Student: The target is the catalytic domain of a resolvase/invertase-type recombinase from Actinomycetes. What kind of site does it offer?

Tutor: A mostly helical surface, where alanines and larger hydrophobic side chains lie beside a few charged ones.

Student: Here is the target sequence: MHQPRPPSRTAVVYLCTTVHTAPQPLVAACRAYADVRGWRVVDVQHDDTGQSDPTNPRERPALARAIETLRTTDASVLVTVSPEMISPLATELGQVTNRVVDAGGFIHTMGWASAQLLNRRSA

And here is the starting design, a 65-residue minibinder with three helices: STIQEDYKELILMAEKLENESDSMTKKEEKKLAKKILKKKKKIMKYFKKNGISKKTMKATFAPVN

Predicted starting complex, target first:
Amino acid sequence: MHQPRPPSRTAVVYLCTTVHTAPQPLVAACRAYADVRGWRVVDVQHDDTGQSDPTNPRERPALARAIETLRTTDASVLVTVSPEMISPLATELGQVTNRVVDAGGFIHTMGWASAQLLNRRSA
Amino acid sequence: STIQEDYKELILMAEKLENESDSMTKKEEKKLAKKILKKKKKIMKYFKKNGISKKTMKATFAPVN
Repeated sequence: MHQPRPPSRTAVVYLCTTVHTAPQPLVAACRAYADVRGWRVVDVQHDDTGQSDPTNPRERPALARAIETLRTTDASVLVTVSPEMISPLATELGQVTNRVVDAGGFIHTMGWASAQLLNRRSA
Repeated sequence: STIQEDYKELILMAEKLENESDSMTKKEEKKLAKKILKKKKKIMKYFKKNGISKKTMKATFAPVN
């Protein structure tokens, strides 16, 4: 049985780092991941605020811009490194996920290997 | 090669191992897994050189659940 081709999609990359971390290596990783999937990256948005905490869930203007790109274009996937880039707080992660879905997209976190594969090879 | 090319090669090798393991001998699987780990180590070294935290590096290679 032939492996099905992944669907063609248009993607937005979102990253959240501190001011002390240049985002370019992570942008390159996200672009490589999208390229393998056949996803066209049309927007890259970066917050340098550090990951969210209970006191600052609203200070991420680049995330808002990324969601607006999903809403106003044919982009359907928001690509990021990990769920923690959206938020380590379960409530905020759910709220942002709902905003992304309402904008017509979905969140995709990068993973280059399945949990099963990593468990078999990590020893 | 650029970091983007290295990461692309890593993803392609990992997908090959996952999708084609049934058509590989165990020797071929071990050889591919070794190449994957070597490439991962190279990328992690580059990330460390560029100030990427250990937490973020772990997340970049963590499986999606």

How should I read the results?

Tutor: Every structure, and every gain, loss or lack of change, is a computational estimate rather than a measurement. Each step edits the incumbent, meaning the best binder so far, and is compared with it.

Student: The first edit is Ile52 to Val, in the loop between binder helices 2 and 3. The isoleucine rests against target Leu26. What happens?

Tutor: Predicted binding is much stronger, and this becomes the incumbent. Val52 still meets Leu26, but the binder shifts. Its Asn50 gains a backbone hydrogen bond with target Ala22 and its Lys8 settles against target Asp35, while its Leu10, Ile11 and Ala14 leave target Trp112. The shorter side chain may let the loop sit closer.

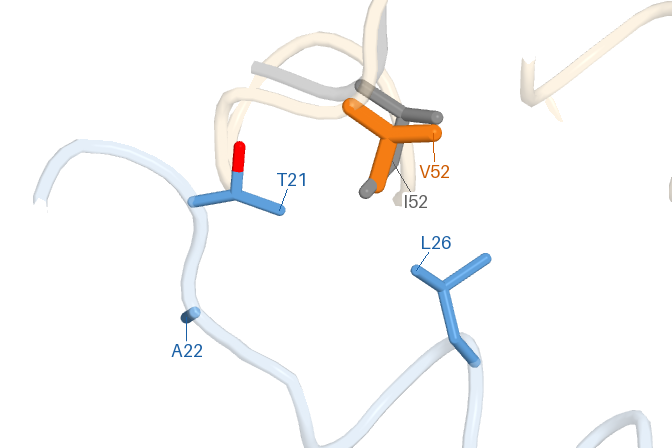
Ile52 to Val, with the old side chain gray, the new one orange, and target Thr21, Ala22 and Leu26 blue. Throughout, dashed lines are the polar contacts of just the one model drawn; the text goes by what most predictions agree on, which may be fewer bonds.

Student: What about Ala59 to Leu in helix 3? The alanine only grazes target Val81, Ser82 and Gly111.

Tutor: That is expected to reduce affinity sharply, so Ala59 stays. The binder cannot be placed reliably, leaving no new contacts to interpret. Leucine may simply be too bulky here.

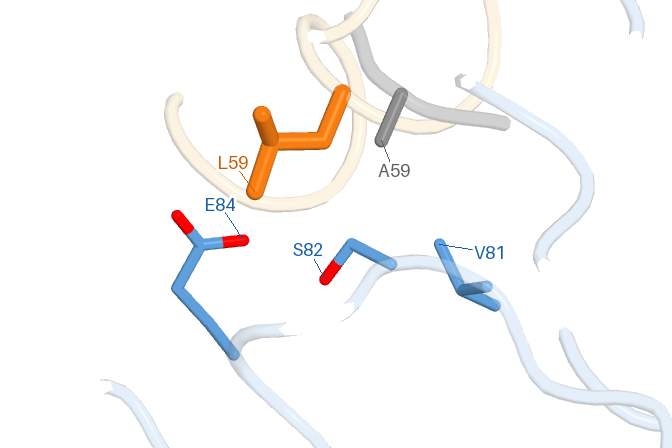
Ala59 to Leu, with target Val81, Ser82 and Glu84.

Student: Asn65, at the binder's end, has no stable partner on the target. How does Asn65 to Ile fare?

Tutor: It is computed to be unfavorable and is dropped. Isoleucine finds no lasting partner either, so the contacts don't explain the loss.

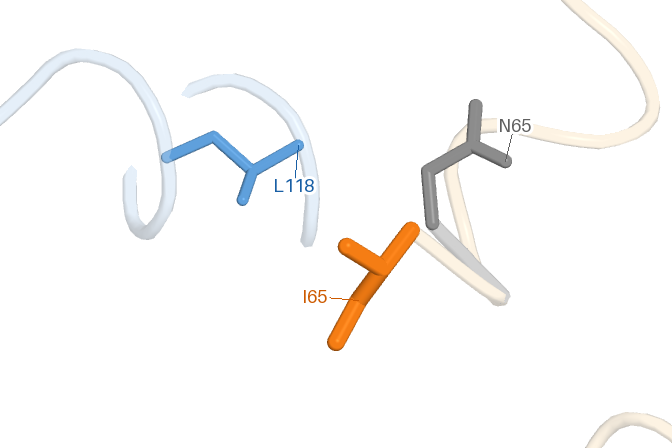
Asn65 to Ile, with target Leu118.

Student: Next is Thr60 to Val in helix 3, where threonine lightly brushes target Leu26, Ala29, Val81 and Met110.

Tutor: This edit is predicted to boost binding and joins the incumbent. Val60 and its neighbor Ala59 now both sit against target Val81. Valine has nearly threonine's shape, with a methyl replacing the hydroxyl, which probably suits this hydrophobic patch better.

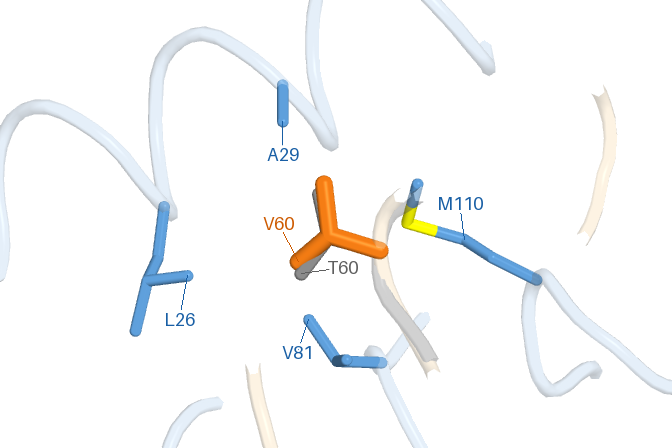
Thr60 to Val, with target Leu26, Ala29, Val81 and Met110.

Student: With binder Ala59 now resting on target Val81, what does Ala59 to Leu do in this setting?

Tutor: Predicted binding is far weaker, and the incumbent stands. Leucine meets target Ser82 instead, and binder Asn50, Lys55 and Pro63 lose their packing against target Ala22, Glu84 and Met110, respectively. That suggests a large side chain here pushes other parts of the interface apart.

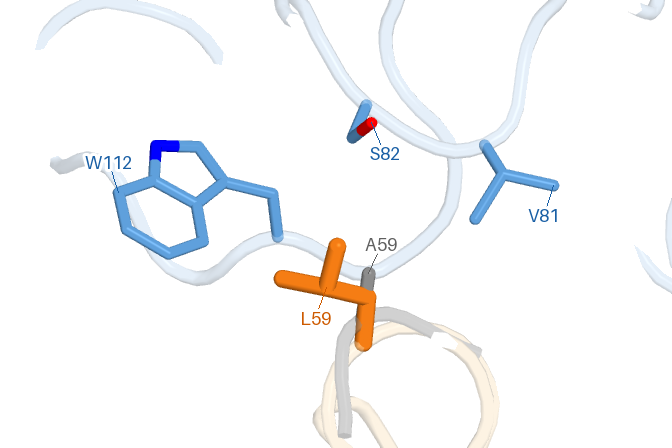
Ala59 to Leu, with target Val81, Ser82 and Trp112.

Student: Lys55, also in helix 3, lies against target Glu84. What comes of Lys55 to Arg?

Tutor: Expected affinity is about the same, so lysine remains. Arginine keeps the positive charge but makes no persistent contact, which hints that touching Glu84 contributes little.

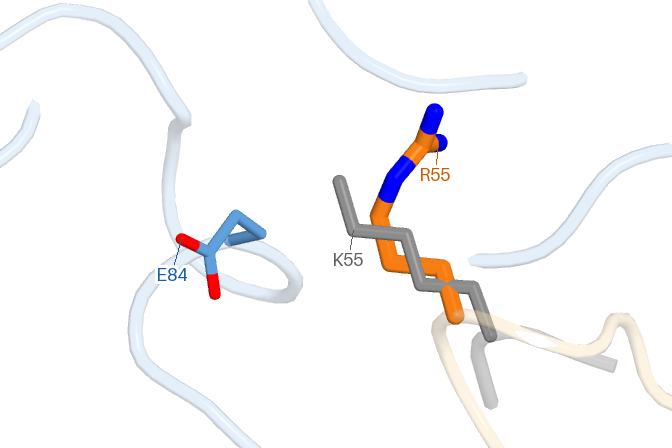
Lys55 to Arg, with target Glu84.

Student: This step pairs Tyr7 to Ile with Lys8 to Arg in helix 1. The tyrosine touches target Ala29, Ala32 and Met110, and the lysine forms a salt bridge with target Asp35.

Tutor: Together they are predicted to diminish binding, and neither is kept. Arg8 preserves the salt bridge, while Ile7 trades Met110 for target Ala28. The binder shifts, its Asn50 losing the hydrogen bond to target Ala22 and its Ala59 leaving target Val81. Losing the aromatic ring's reach could be responsible, but the two edits cannot be separated.

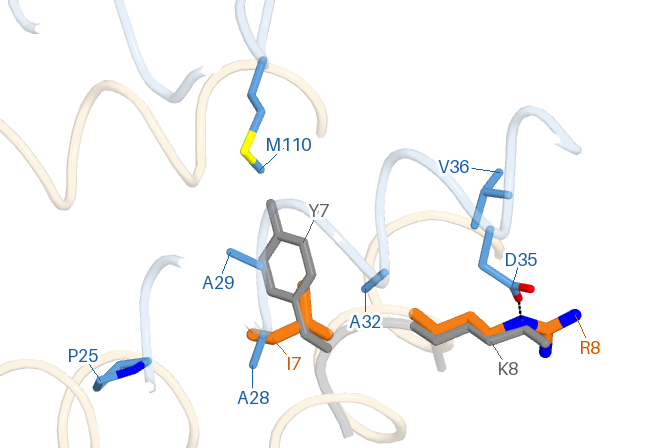
Tyr7 to Ile and Lys8 to Arg, with target Ala28, Ala29, Ala32, Asp35 and Met110.

Student: And Lys16 to Arg? That helix 1 lysine makes no regular contact with the target.

Tutor: The computed effect is neutral, and the incumbent is unchanged. Arginine doesn't engage the target either, as seems reasonable for a like-charged swap away from the interface.

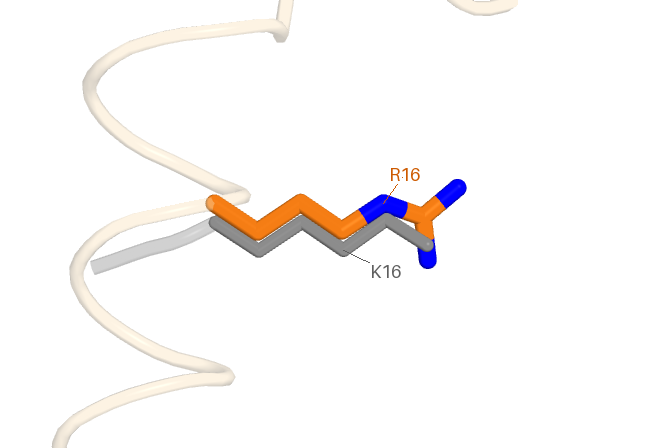
Lys16 to Arg, with no target residue near enough to draw.

Student: Now Ile11 to Leu comes with Ala59 to Ser. In helix 1, Ile11 contacts target Tyr33 and Val36, while Ala59 contacts target Val81.

Tutor: The pair is expected to enhance affinity, and both edits carry forward. Each new residue keeps the same partners, and binder Phe47 gains contact with target Ala29. Leucine's different branching may fit the hydrophobic surface better, and serine is presumably small enough for its tight spot. Neither edit can be credited alone.

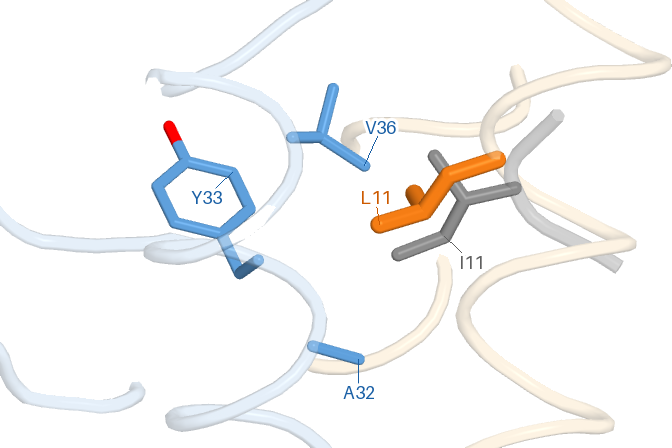
Ile11 to Leu, with target Ala32, Tyr33 and Val36.

Student: Near the start of helix 1, Ile3 just skims target Ala28. What does Ile3 to Leu give?

Tutor: Little change in predicted binding, so it isn't adopted. Leu3 lies against target Pro25 and Ala28, but binder Phe47 loses target Ala29. The changes may offset each other, or both may be minor.

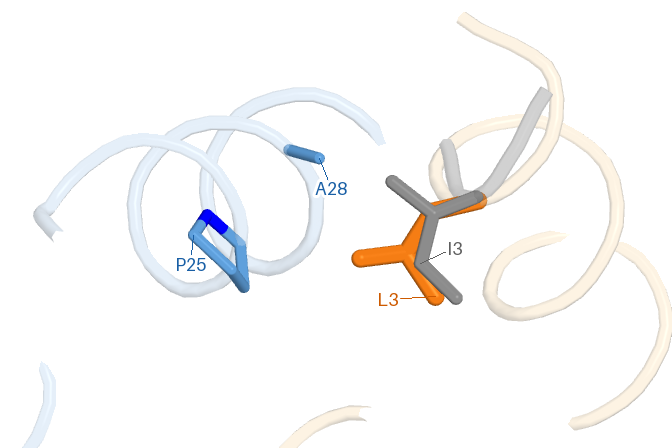
Ile3 to Leu, with target Pro25 and Ala28.

Student: Its neighbor Gln4 sits against target Ala28, Arg31 and Ala32. How about Gln4 to Glu?

Tutor: Computed affinity holds level, and glutamine stays. Glutamate keeps those partners, and binder Lys8 picks up target Val36. No salt bridge with Arg31 appears despite the new negative charge, so glutamate seems to serve mainly as a side chain of similar shape.

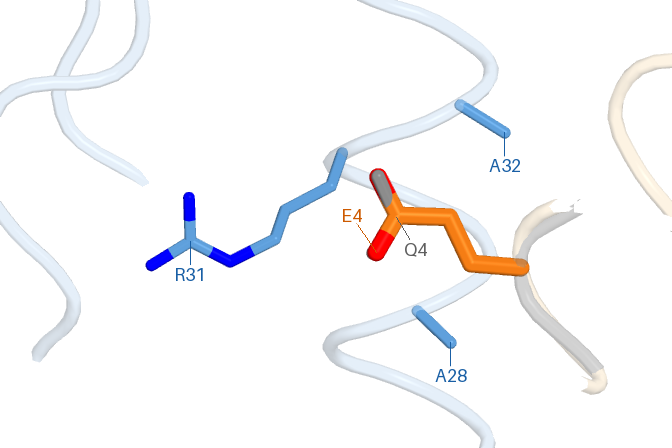
Gln4 to Glu, with target Ala28, Arg31 and Ala32.

Student: Then Pro63 to Val, late in helix 3, where proline contacts target Tyr33 and Met110?

Tutor: Predicted binding hardly moves, and proline is retained. Val63 touches target Ser114 instead. Binder Glu18 gains packing and a backbone hydrogen bond with target Arg121, while binder Phe47 leaves target Ala29. It looks like a roughly even exchange.

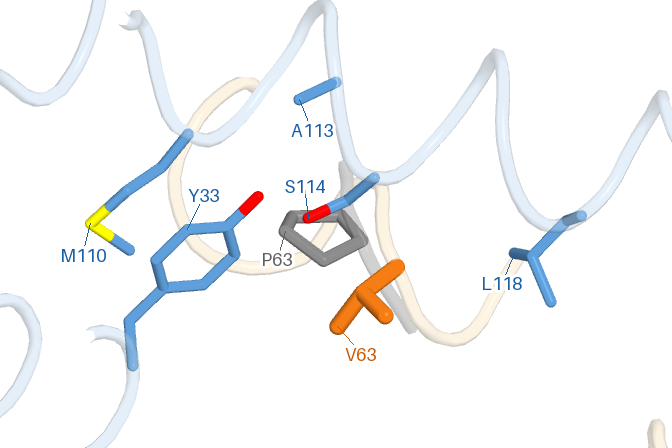
Pro63 to Val, with target Tyr33, Met110 and Ser114.

Student: Binder Leu11 lies on target Tyr33 and Val36. What follows from Leu11 to His?

Tutor: It is computed to be highly unfavorable and is discarded. No dependable bound arrangement emerges. A polar ring is probably a poor substitute on a surface that accommodates the hydrophobic isoleucine and leucine.

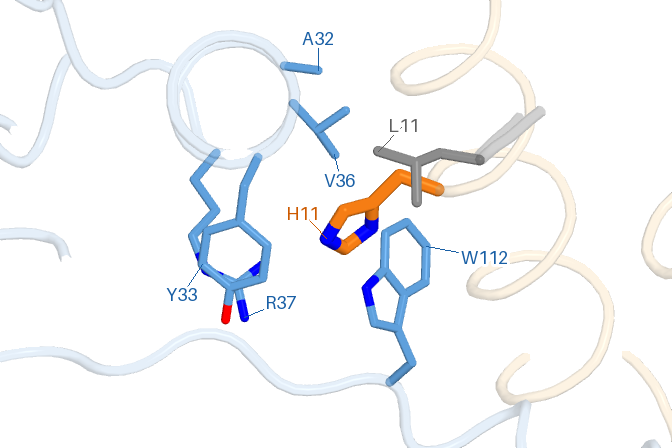
Leu11 to His, with target Tyr33, Val36, Arg37 and Trp112.

Student: Ile3 to Leu returns, now with Thr25 to Ser. Ile3 has only glancing contact with target Ala28, and Thr25, in a binder loop, has no settled partner.

Tutor: Affinity is expected to stay much the same, so neither is taken up. Leu3 again reaches target Pro25 and Ala28, and Ser25 stays unengaged. Binder Phe47 loses target Leu26 and Ala29, perhaps canceling any benefit.

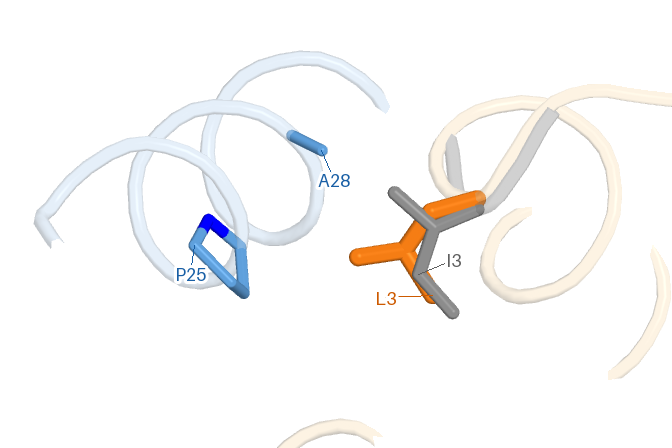
Ile3 to Leu, with target Pro25 and Ala28.

Student: What about Glu15 to Asp in helix 1? The glutamate scarcely reaches target Val36.

Tutor: Predicted binding is comparable, leaving Glu15 in place. The shorter aspartate touches target Leu118, and binder Lys8 adds target Val36. These extra contacts apparently offer little.

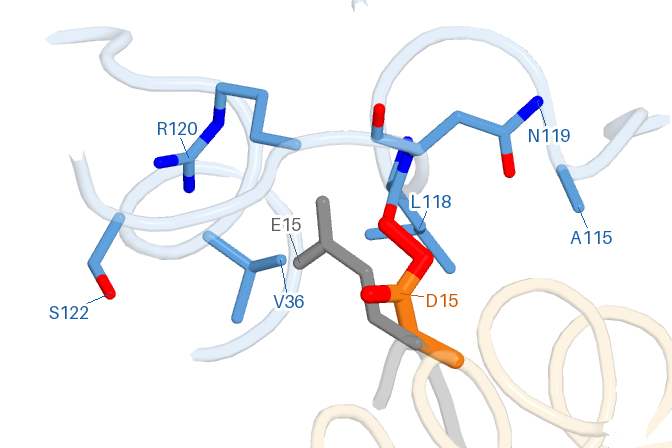
Glu15 to Asp, with target Val36, Ala115 and Leu118.

Student: Back at binder Gln4, against target Ala28, Arg31 and Ala32, the edit is Gln4 to Tyr.

Tutor: It is computed to be about neutral and isn't kept. Tyrosine gives up Ala28 but reaches target Asp35 and hydrogen bonds to it, while binder Ile3 takes up Ala28. Binder Lys8 loses its packing against Asp35, though not the salt bridge, and binder Phe47 leaves target Leu26 and Ala29. The gains and losses plausibly balance.

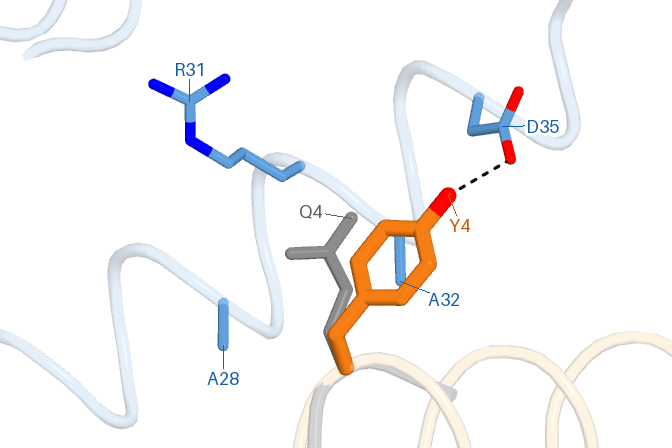
Gln4 to Tyr, with target Ala28, Arg31, Ala32 and Asp35.

Student: Next come Met57 to Gln and Lys58 to Asp in helix 3. Neither original residue consistently touches the target.

Tutor: Expected affinity is essentially unchanged, and so is the incumbent. The replacements also stay off the target, which may be why even a charge reversal is tolerated. Binder Phe47 again loses target Leu26 and Ala29.

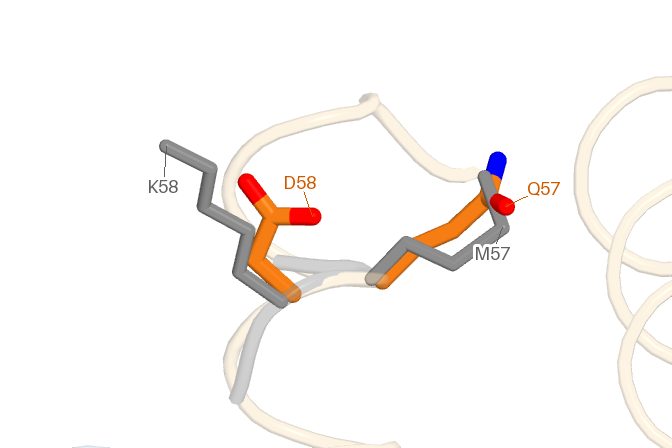
Met57 to Gln and Lys58 to Asp, with no target residue near enough to draw.

Student: Binder Lys8 both leans on target Asp35 and forms a salt bridge with it. What does Lys8 to Asn do?

Tutor: It is predicted to diminish binding greatly, so lysine stays. Asparagine hydrogen bonds to Asp35 but is shorter and uncharged. Binder Phe47 loses target Leu26 and Ala29 too, but that also happens in neutral steps, making the missing salt bridge the likelier cause.

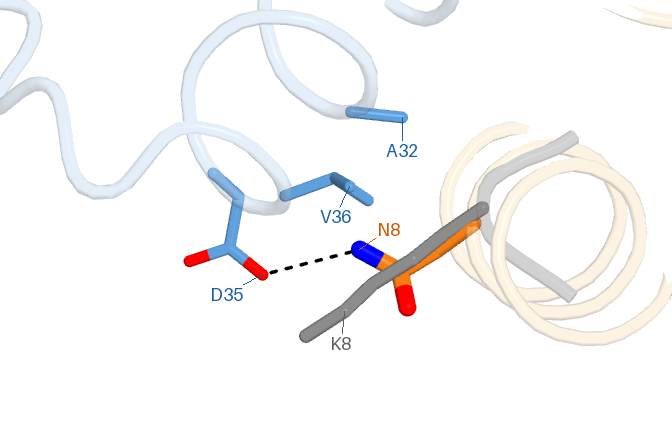
Lys8 to Asn, with target Ala32, Asp35 and Val36.

Student: And Lys8 to Phe together with Asn65 to Phe? The lysine pairs with target Asp35, while the terminal asparagine has no fixed partner.

Tutor: Predicted binding is much weaker, and both are set aside. Phe8 lies against target Ala32, Asp35 and Val36 but cannot form a salt bridge, and Phe65 finds no partner. Binder Gln4 also loses target Ala32, and binder Leu12 loses target Val36. The lost charge pair probably matters, though position 65 may contribute, since isoleucine there is also computed to be unfavorable.

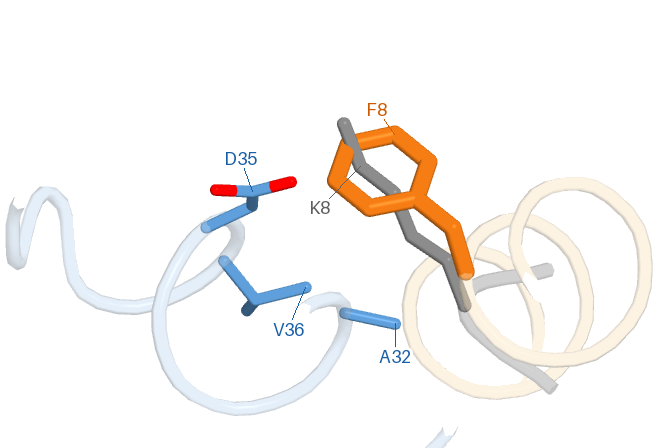
Lys8 to Phe, with target Ala32, Asp35 and Val36.

Student: Which design comes out best overall?

Tutor: The incumbent carrying Ile52 to Val, Thr60 to Val, Ile11 to Leu and Ala59 to Ser. Its predicted binding is far stronger than the starting design's, and its interface is modelled with confidence.

Its sequence is: STIQEDYKELLLMAEKLENESDSMTKKEEKKLAKKILKKKKKIMKYFKKNGVSKKTMKSVFAPVN

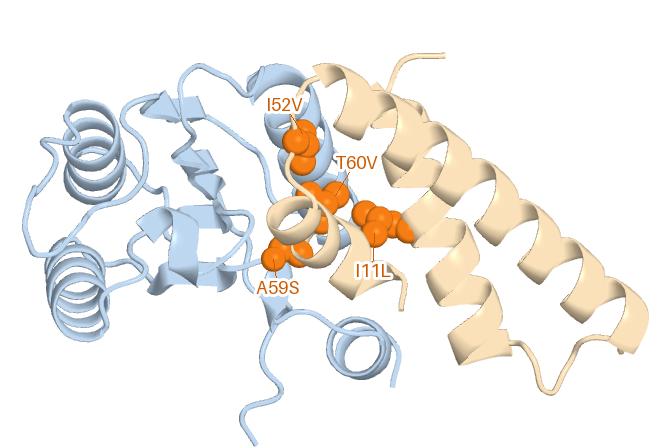
The final complex, with the target pale blue, the binder pale orange, and side chains that differ from the start as orange spheres.

Student: So what does this target want from a binder?

Tutor: On binder helix 1, the predictions favor a long, positive side chain at position 8 to pair with target Asp35, and an aliphatic one at 11 against target Tyr33 and Val36. Binder Tyr7, spanning target Ala29 and Met110, seems worth keeping, though that rests on a paired edit. Position 4 is more permissive, accepting glutamine, glutamate or tyrosine.

Around the binder's loop, they favor a compact valine at 52 against target Leu26. Nearby, binder Asn50 and Gly51 make backbone hydrogen bonds to target Ala22 and Thr21, and binder Tyr46 and Phe47 cover target Pro25. On helix 3, they favor a small residue at 59 and a hydrophobic valine at 60, both facing target Val81.

They disfavor a bulky leucine at 59, a polar histidine at 11, loss of the positive charge at 8 and, for unclear reasons, isoleucine at 65. Extra contacts at the edges bring little predicted benefit, so the predictions favor refining the hydrophobic fit while preserving the salt bridge.